# Designing a minibinder against a C39 peptidase domain protein

An arginine projects from a strand of the target, offering a charged side chain and a backbone that a binder can pair with. The target is a cysteine peptidase family C39 domain-containing protein from Bacteroidaceae.

Target sequence: MNNILISFLKALHVKHTSAYAEKLYEEHPHKYNLYGLSKMLEEYGITNAGVRINDKNIRSLEVPFIAHIGNDFVVVNQVTDKQVHYHWRDKDIKVSIEQFQNLWSGVVLIAEPDETSIEPEYKQHRKQYLLNVSVQG

Starting binder, 67 residues: QSITLKLTIKEFKELGKENGVTKSVDLAIKNYLKIAKKEGRVILPDELQFIFFDKNGQEVLIIIKEE

The predicted pose of the binder on its target:
Amino acid sequence: MNNILISFLKALHVKHTSAYAEKLYEEHPHKYNLYGLSKMLEEYGITNAGVRINDKNIRSLEVPFIAHIGNDFVVVNQVTDKQVHYHWRDKDIKVSIEQFQNLWSGVVLIAEPDETSIEPEYKQHRKQYLLNVSVQG
Amino acid sequence: QSITLKLTIKEFKELGKENGVTKSVDLAIKNYLKIAKKEGRVILPDELQFIFFDKNGQEVLIIIKEE
Repeated sequence: MNNILISFLKALHVKHTSAYAEKLYEEHPHKYNLYGLSKMLEEYGITNAGVRINDKNIRSLEVPFIAHIGNDFVVVNQVTDKQVHYHWRDKDIKVSIEQFQNLWSGVVLIAEPDETSIEPEYKQHRKQYLLNVSVQG
Repeated sequence: QSITLKLTIKEFKELGKENGVTKSVDLAIKNYLKIAKKEGRVILPDELQFIFFDKNGQEVLIIIKEE
């Protein structure tokens, strides 16, 4: 199962391995709040900011971003004139703008990776993974 | 517990520098200005708050005000 960190790294196109991101998320003391997610993104060199949008105007935001809905976080991948498309716990969900706004707290985490944004020691971790797969092969 | 501050863009940048989060503040300001431009406004009203975490982890809500 992809955790919220992996889902967002994929949406941002930031190089990562599943093993590293799984460990970072599962062992993080603040994994269930915005502060913790922000700190996890910093590990990848991803500039990020928390925003509360009181009028819930989701159309003002550029995708992808993390949104707080209910008591969980999701990755919003697309906002159209009529729908919000988001990824939650390995499910891709489409709802109307109004349905999303009823669930949404107005809180988001926006992010802007750059050319330096990457998993620490990525090449080493990737090489080890590839070696393990070819040995089993 | 959150604290709310109304800051100019200059004051918000200074706060970011003092707390070692200049890039995050610059991103927040960029996003704010982009939304304001899209809506044809110079300053957005209280509808948008930046969620700032200071060096002690204290949550501070920032509302951008005019000079």

The binder's second strand pairs with the target's backbone at Gly50 and at that arginine, Arg52. Its second helix lies across target Thr47, Ile110 and Ser60. Each mutant is made from, and compared with, the incumbent, the best design so far, and edited residues are always the binder's. All structures and effects on binding are computer predictions, not measurements.

1. Arginine in place of both Lys23 and Leu27, tryptophan in place of Lys38 and tyrosine in place of Phe53: keep or toss? Toss; predicted binding worsens greatly. No reliable placement emerges for the mutant. Leu27 had nestled among target Thr47, Asn48, Ile110, Ala111 and Glu112, where arginine may fit poorly, but any of the edits could contribute.

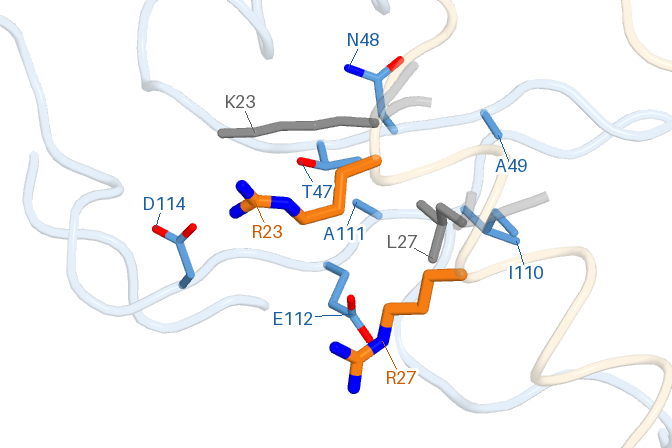
Arginine in place of Leu27 and Lys23, overlaid on the earlier pose, with old side chains gray, new ones orange and target residues, including Thr47 and Ile110, blue. The close-ups each come from a single predicted structure, whose polar contacts are dashed; the discussion ignores those that don't recur across predictions.

2. What happens to binding with phenylalanine in place of both Ser24 and Glu39, tyrosine in place of Leu48 and valine in place of Phe53? It is predicted to suffer badly. Tyr48 gains a hydrogen bond to target Ser60, but the phenylalanines give up those to target Asn48 and Asn57. The binder's strand also loses contact with target Leu34 and Val107, and these losses probably outweigh the gains.

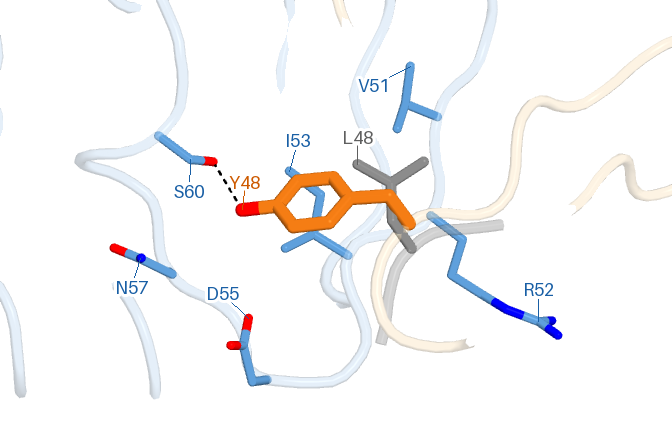
Tyrosine in place of Leu48, near target Val51, Ile53 and Ser60.

3. Is the interaction likely to be reinforced by glutamate in place of Lys30, valine in place of Ile35, tryptophan in place of Phe50 and proline in place of Ile51? No, it is predicted to be severely undermined, with no dependable pose. Proline lacks an amide hydrogen, so it may break the pairing Ile51 made with target Gly50. Glu30 could also repel target Glu112, formerly Lys30's partner.

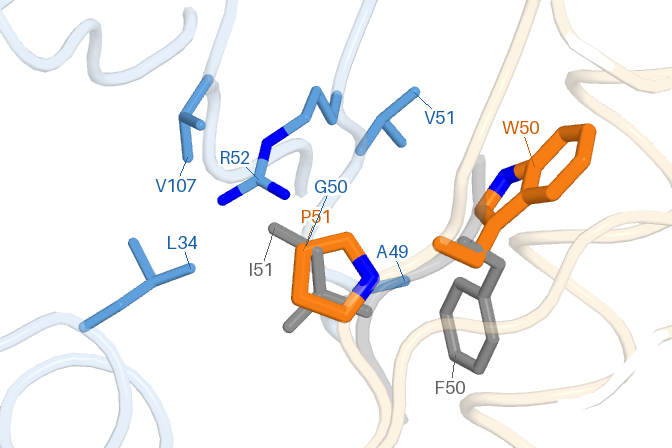
Proline in place of Ile51 and tryptophan in place of Phe50, near target Gly50 and Val51.

4. Up, down or flat: where does binding go with arginine in place of both Gln49 and Phe53? Up, by prediction, and this mutant becomes the incumbent. Arg49 keeps the backbone pairing with target Arg52, while Arg53 still rests against target Tyr35 but leaves target Leu34. Hydrogen bonds to target Asn54 and Asn57 are lost elsewhere, so the contacts do not explain the gain.

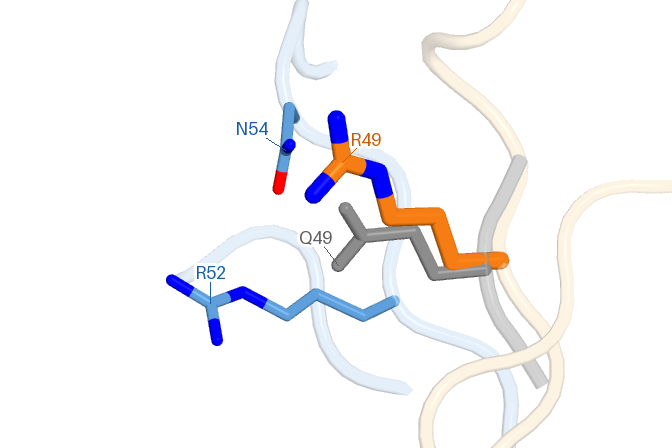
Arginine in place of Gln49, near target Arg52 and Asn54.

5. With lysine in place of both Thr4 and Glu39, tryptophan in place of Leu15 and glutamine in place of Arg49, is the binder stronger or weaker? Stronger, as modelled, and these edits carry forward. Position 39 trades a salt bridge with target Arg59 for one with target Asp55. The restored Gln49 adds a hydrogen bond to target Arg52, and binder Asp46 regains its bond to target Asn54. Lys4 and Trp15 make no lasting target contact, and no single edit can be credited.

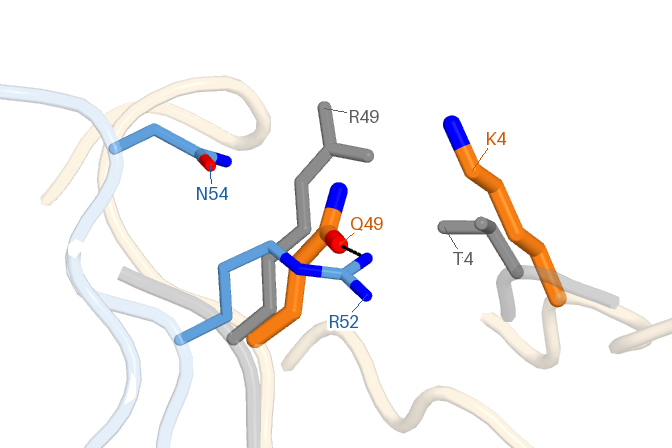
Glutamine in place of Arg49 and lysine in place of Thr4, with target Arg52 and Asn54.

6. Do methionine in place of Gln1 and alanine in place of Ser24 rate as positive, negative or null for affinity? Null, the prediction suggests, so the incumbent stays. Position 1 has no regular target partner. Alanine gives up serine's hydrogen bond to the backbone of target Asn48, which therefore seems dispensable.

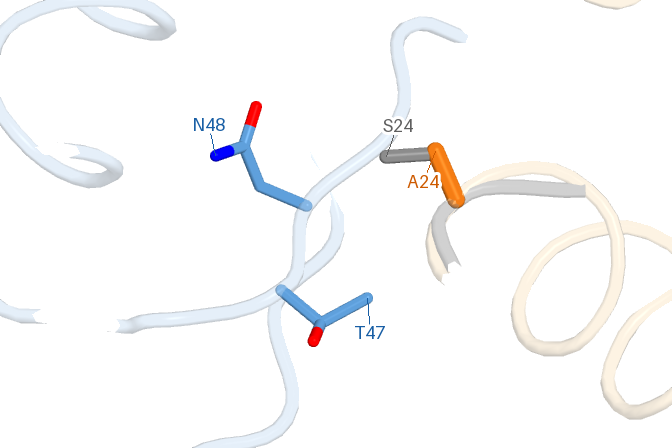
Alanine in place of Ser24, near target Thr47 and Asn48.

7. Arginine in place of Leu27 and glutamate in place of Arg53: keep or toss? Toss; computed binding worsens sharply. The mutant cannot be placed with confidence. The edits plausibly disturb both the helix's seat by target Ile110 and the strand's contact with target Tyr35.

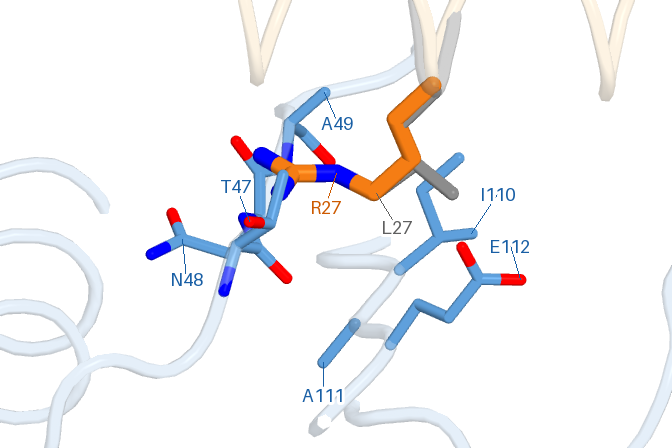
Arginine in place of Leu27, overlaid on the earlier pose near target Thr47, Ile110 and Glu112.

8. What do isoleucine in place of Lys30 and arginine in place of Ile35 do to binding? They are predicted to impair it greatly. Position 30 loses its salt bridge to target Glu112, while position 35 leaves target Ser60 to pair with target Glu62 and Glu112. The binder shifts, pulling Leu27 off target Thr47 and Asn48, which may cost more than the new bridges return.

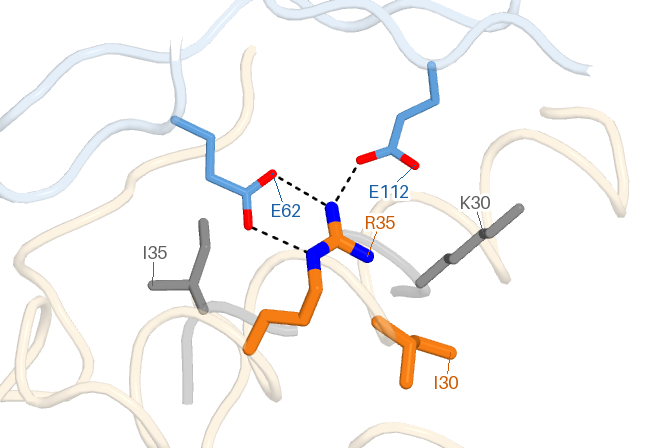
Arginine in place of Ile35 and isoleucine in place of Lys30, near target Glu62 and Glu112, with the old binder overlaid on the new pose.

9. Are asparagine in place of Leu27 and arginine in place of Lys39 likely to reinforce the interaction? No, they are expected to undermine it heavily. Arg39 preserves the salt bridge to target Asp55, but Asn27 retains only target Thr47 from leucine's broad footprint. Lost hydrophobic packing is the likelier cause.

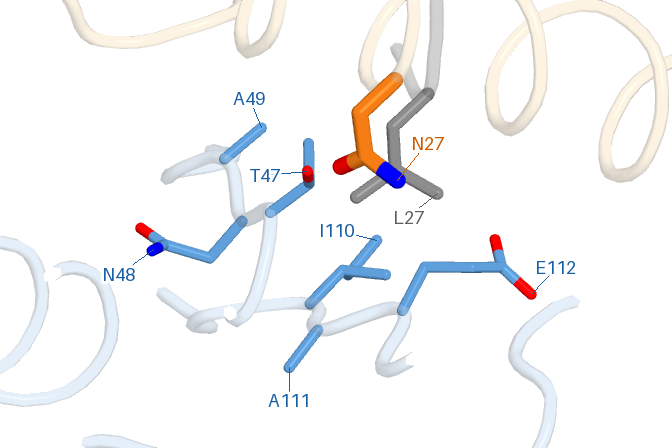
Asparagine in place of Leu27, near target Thr47, Asn48 and Ile110.

10. Does binding go up, down or stay flat with isoleucine in place of Leu27, histidine in place of Gln49, tyrosine in place of Phe50 and tryptophan in place of Phe52? Down, by prediction. Ile27 preserves most of leucine's packing. However, His49 exchanges a hydrogen bond to target Arg52 for one to target Asn54, and Tyr50 moves from target Val51 to Ala49. The cost may be spread across several edits.

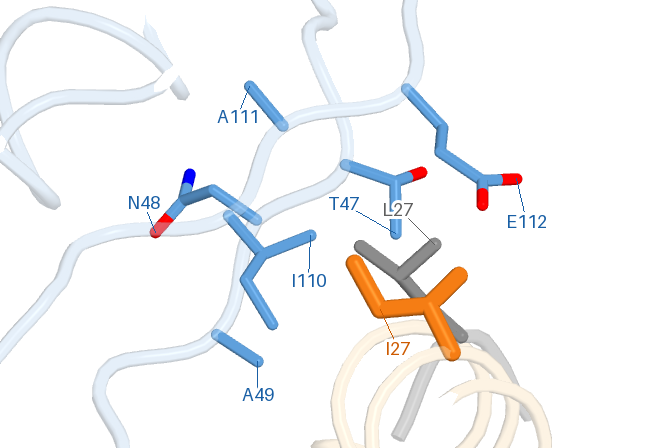
Isoleucine in place of Leu27, near target Thr47, Ala49 and Ile110.

11. Would tyrosine in place of Lys23 and aspartate in place of Leu61 make a stronger or weaker binder? Neither; modelled binding is comparable, and the incumbent stays. Tyr23 only grazes target Thr47, where lysine had packed, while Asp61, on the third strand, forms a salt bridge with target Arg52. The effects may be small or may cancel.

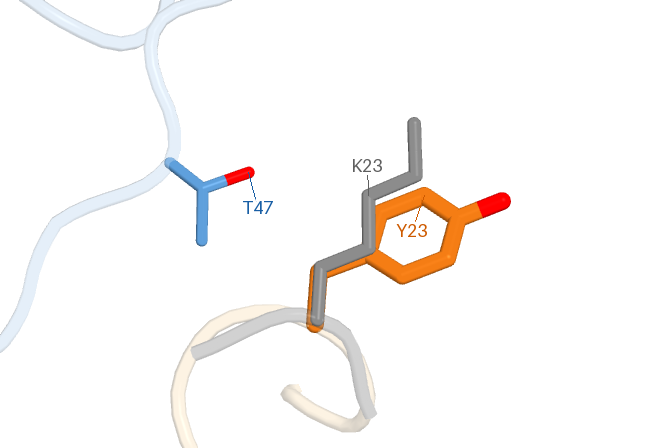
Tyrosine in place of Lys23, near target Thr47.

12. How would you rate lysine in place of Leu5, phenylalanine in place of both Leu48 and Arg53, and tyrosine in place of Gln49 for affinity? Negative, as computed. Phe48 reaches target Ile53, Phe53 stays against target Tyr35, and Lys5 has no target partner. Tyr49 lies against target Arg52 but loses glutamine's extra hydrogen bond. Added aromatic contact apparently does not cover the losses.

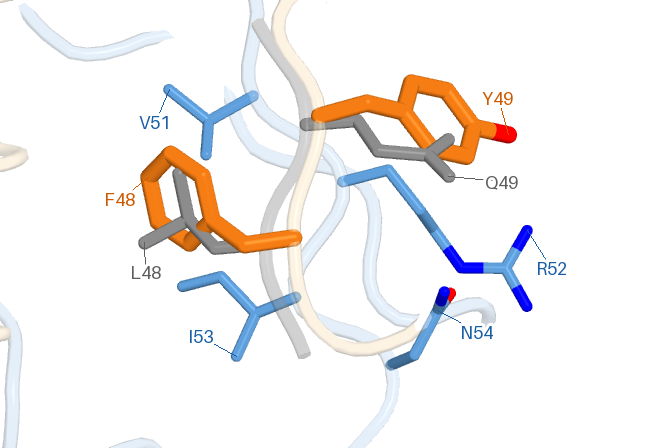
Tyrosine in place of Gln49 and phenylalanine in place of Leu48, near target Val51, Arg52 and Ile53.

13. Lysine in place of Ser24, phenylalanine in place of Leu48, glutamate in place of Gln49 and leucine in place of Arg53: keep or toss? Toss; predicted binding worsens. Lys24 gains a salt bridge to target Glu42, Glu49 gains one to target Arg52, and Leu53 still meets target Tyr35, so the contacts leave the decline unexplained. As in the previous mutant, Phe48 appears and Arg53 goes, making both changes suspects.

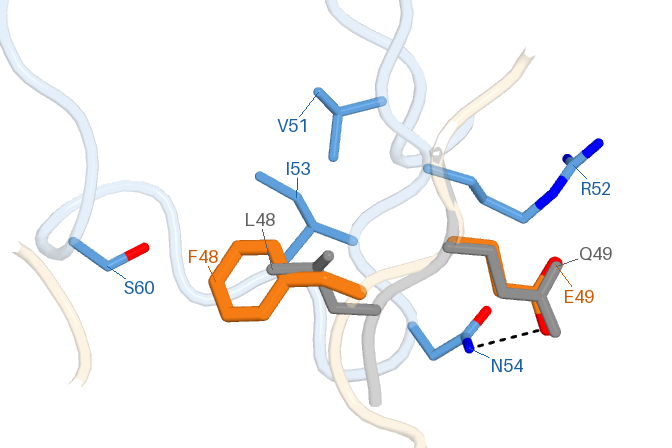
Glutamate in place of Gln49 and phenylalanine in place of Leu48, near target Arg52, Ile53 and Asn54.

14. What becomes of binding with lysine in place of Leu27, leucine in place of Lys30, threonine in place of Asp46 and glutamine in place of Glu47? It is predicted to be severely impaired. In the binder's loop, Gln47 gains contacts with target Asn54 and Asp55, while Thr46 lets go of that asparagine. The binder shifts, Leu30 cannot bridge to target Glu112, and Lys27 touches only target Thr47, suggesting an unseated helix.

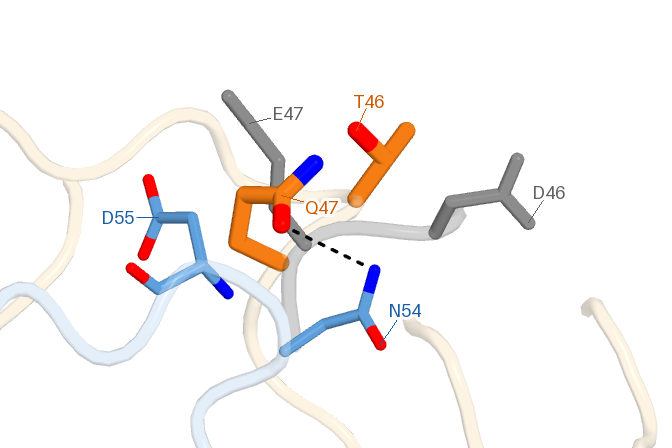
Glutamine in place of Glu47 and threonine in place of Asp46, near target Asn54 and Asp55.

15. Is the interaction likely to be reinforced by glycine in place of Lys30 and glutamate in place of Gln49? No, it is predicted to stay much as it is, and the incumbent remains. The salt bridge to target Glu112 disappears as one to target Arg52 forms. Either they offset each other or neither matters much.

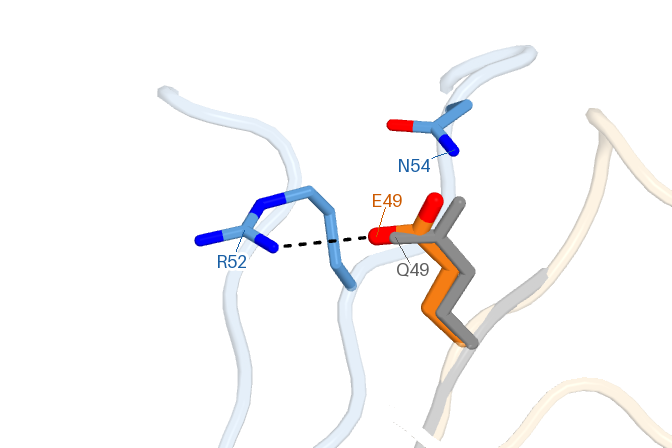
Glutamate in place of Gln49, near target Arg52 and Asn54.

16. Up, down or flat: how does binding respond to aspartate in place of Lys23 and lysine in place of Ile51? Down, as modelled. Asp23 scarcely reaches target Thr47. Lys51 keeps the backbone pairing with target Gly50, but loses target Val51 and Val107 and brings positive charge near target Arg52. Since position 23 tolerated tyrosine, Lys51 seems the likelier cause.

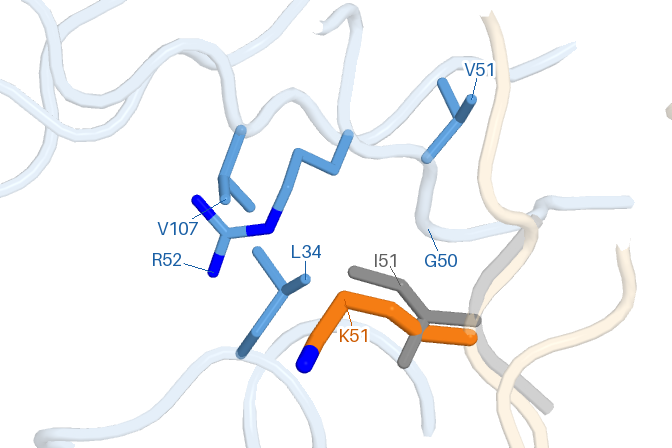
Lysine in place of Ile51, near target Gly50, Arg52 and Val107.

17. With leucine in place of Ser24, glutamine in place of Leu27, arginine in place of Lys34 and tryptophan in place of Gln49, is the binder stronger or weaker? Far weaker, by prediction, with no trustworthy pose. Losing Leu27's packing around target Ile110 would fit the earlier mutants, though disturbing Lys34's salt bridge to target Glu62 or Gln49's bond to target Arg52 could contribute.

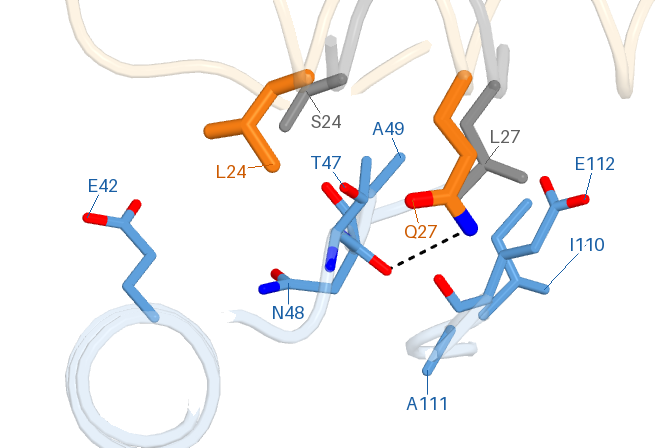
Glutamine in place of Leu27 and leucine in place of Ser24, near target Thr47, Asn48 and Ile110.

The best design overall is mutant 5, predicted to bind far better than the start, with a confidently modelled interface. It differs from the start by Lys4, Trp15, Lys39 and Arg53.

Final binder: QSIKLKLTIKEFKEWGKENGVTKSVDLAIKNYLKIAKKKGRVILPDELQFIFRDKNGQEVLIIIKEE

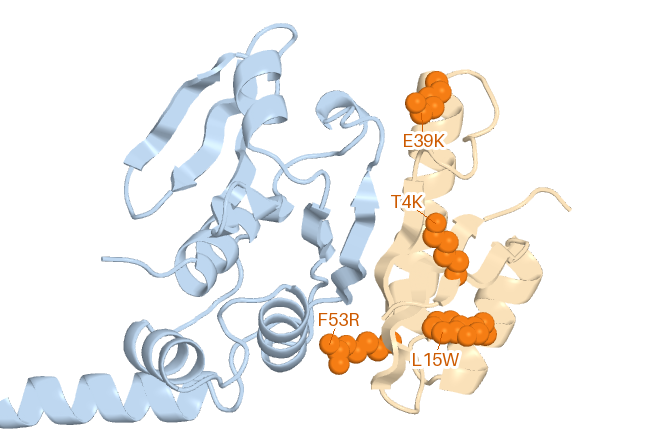
The whole final complex, with the target pale blue, the binder pale orange and side chains that differ from the start as orange spheres.

On the binder's helix, the predictions favor leucine at 27, seated between target Thr47 and Ile110. Every mutant with a polar or charged residue there fares far worse, although each carries other edits too. The favored helix also has Lys34 against target Glu62, a hydrophobic Ile35 against target Ser60 and a positive Lys39 facing target Asp55. Positions 23, 24 and 30 appear more forgiving.

On the strand, the predictions favor unbroken backbone pairing with target Gly50 and Arg52, supported by leucine at 48, glutamine or perhaps glutamate at 49, hydrophobic isoleucine at 51, and arginine at 53 against target Tyr35. Mutants with proline or lysine at 51, aromatics at 48 or arginine at 35 all rank lower, so these are best avoided, as is giving up hydrophobic packing for extra salt bridges.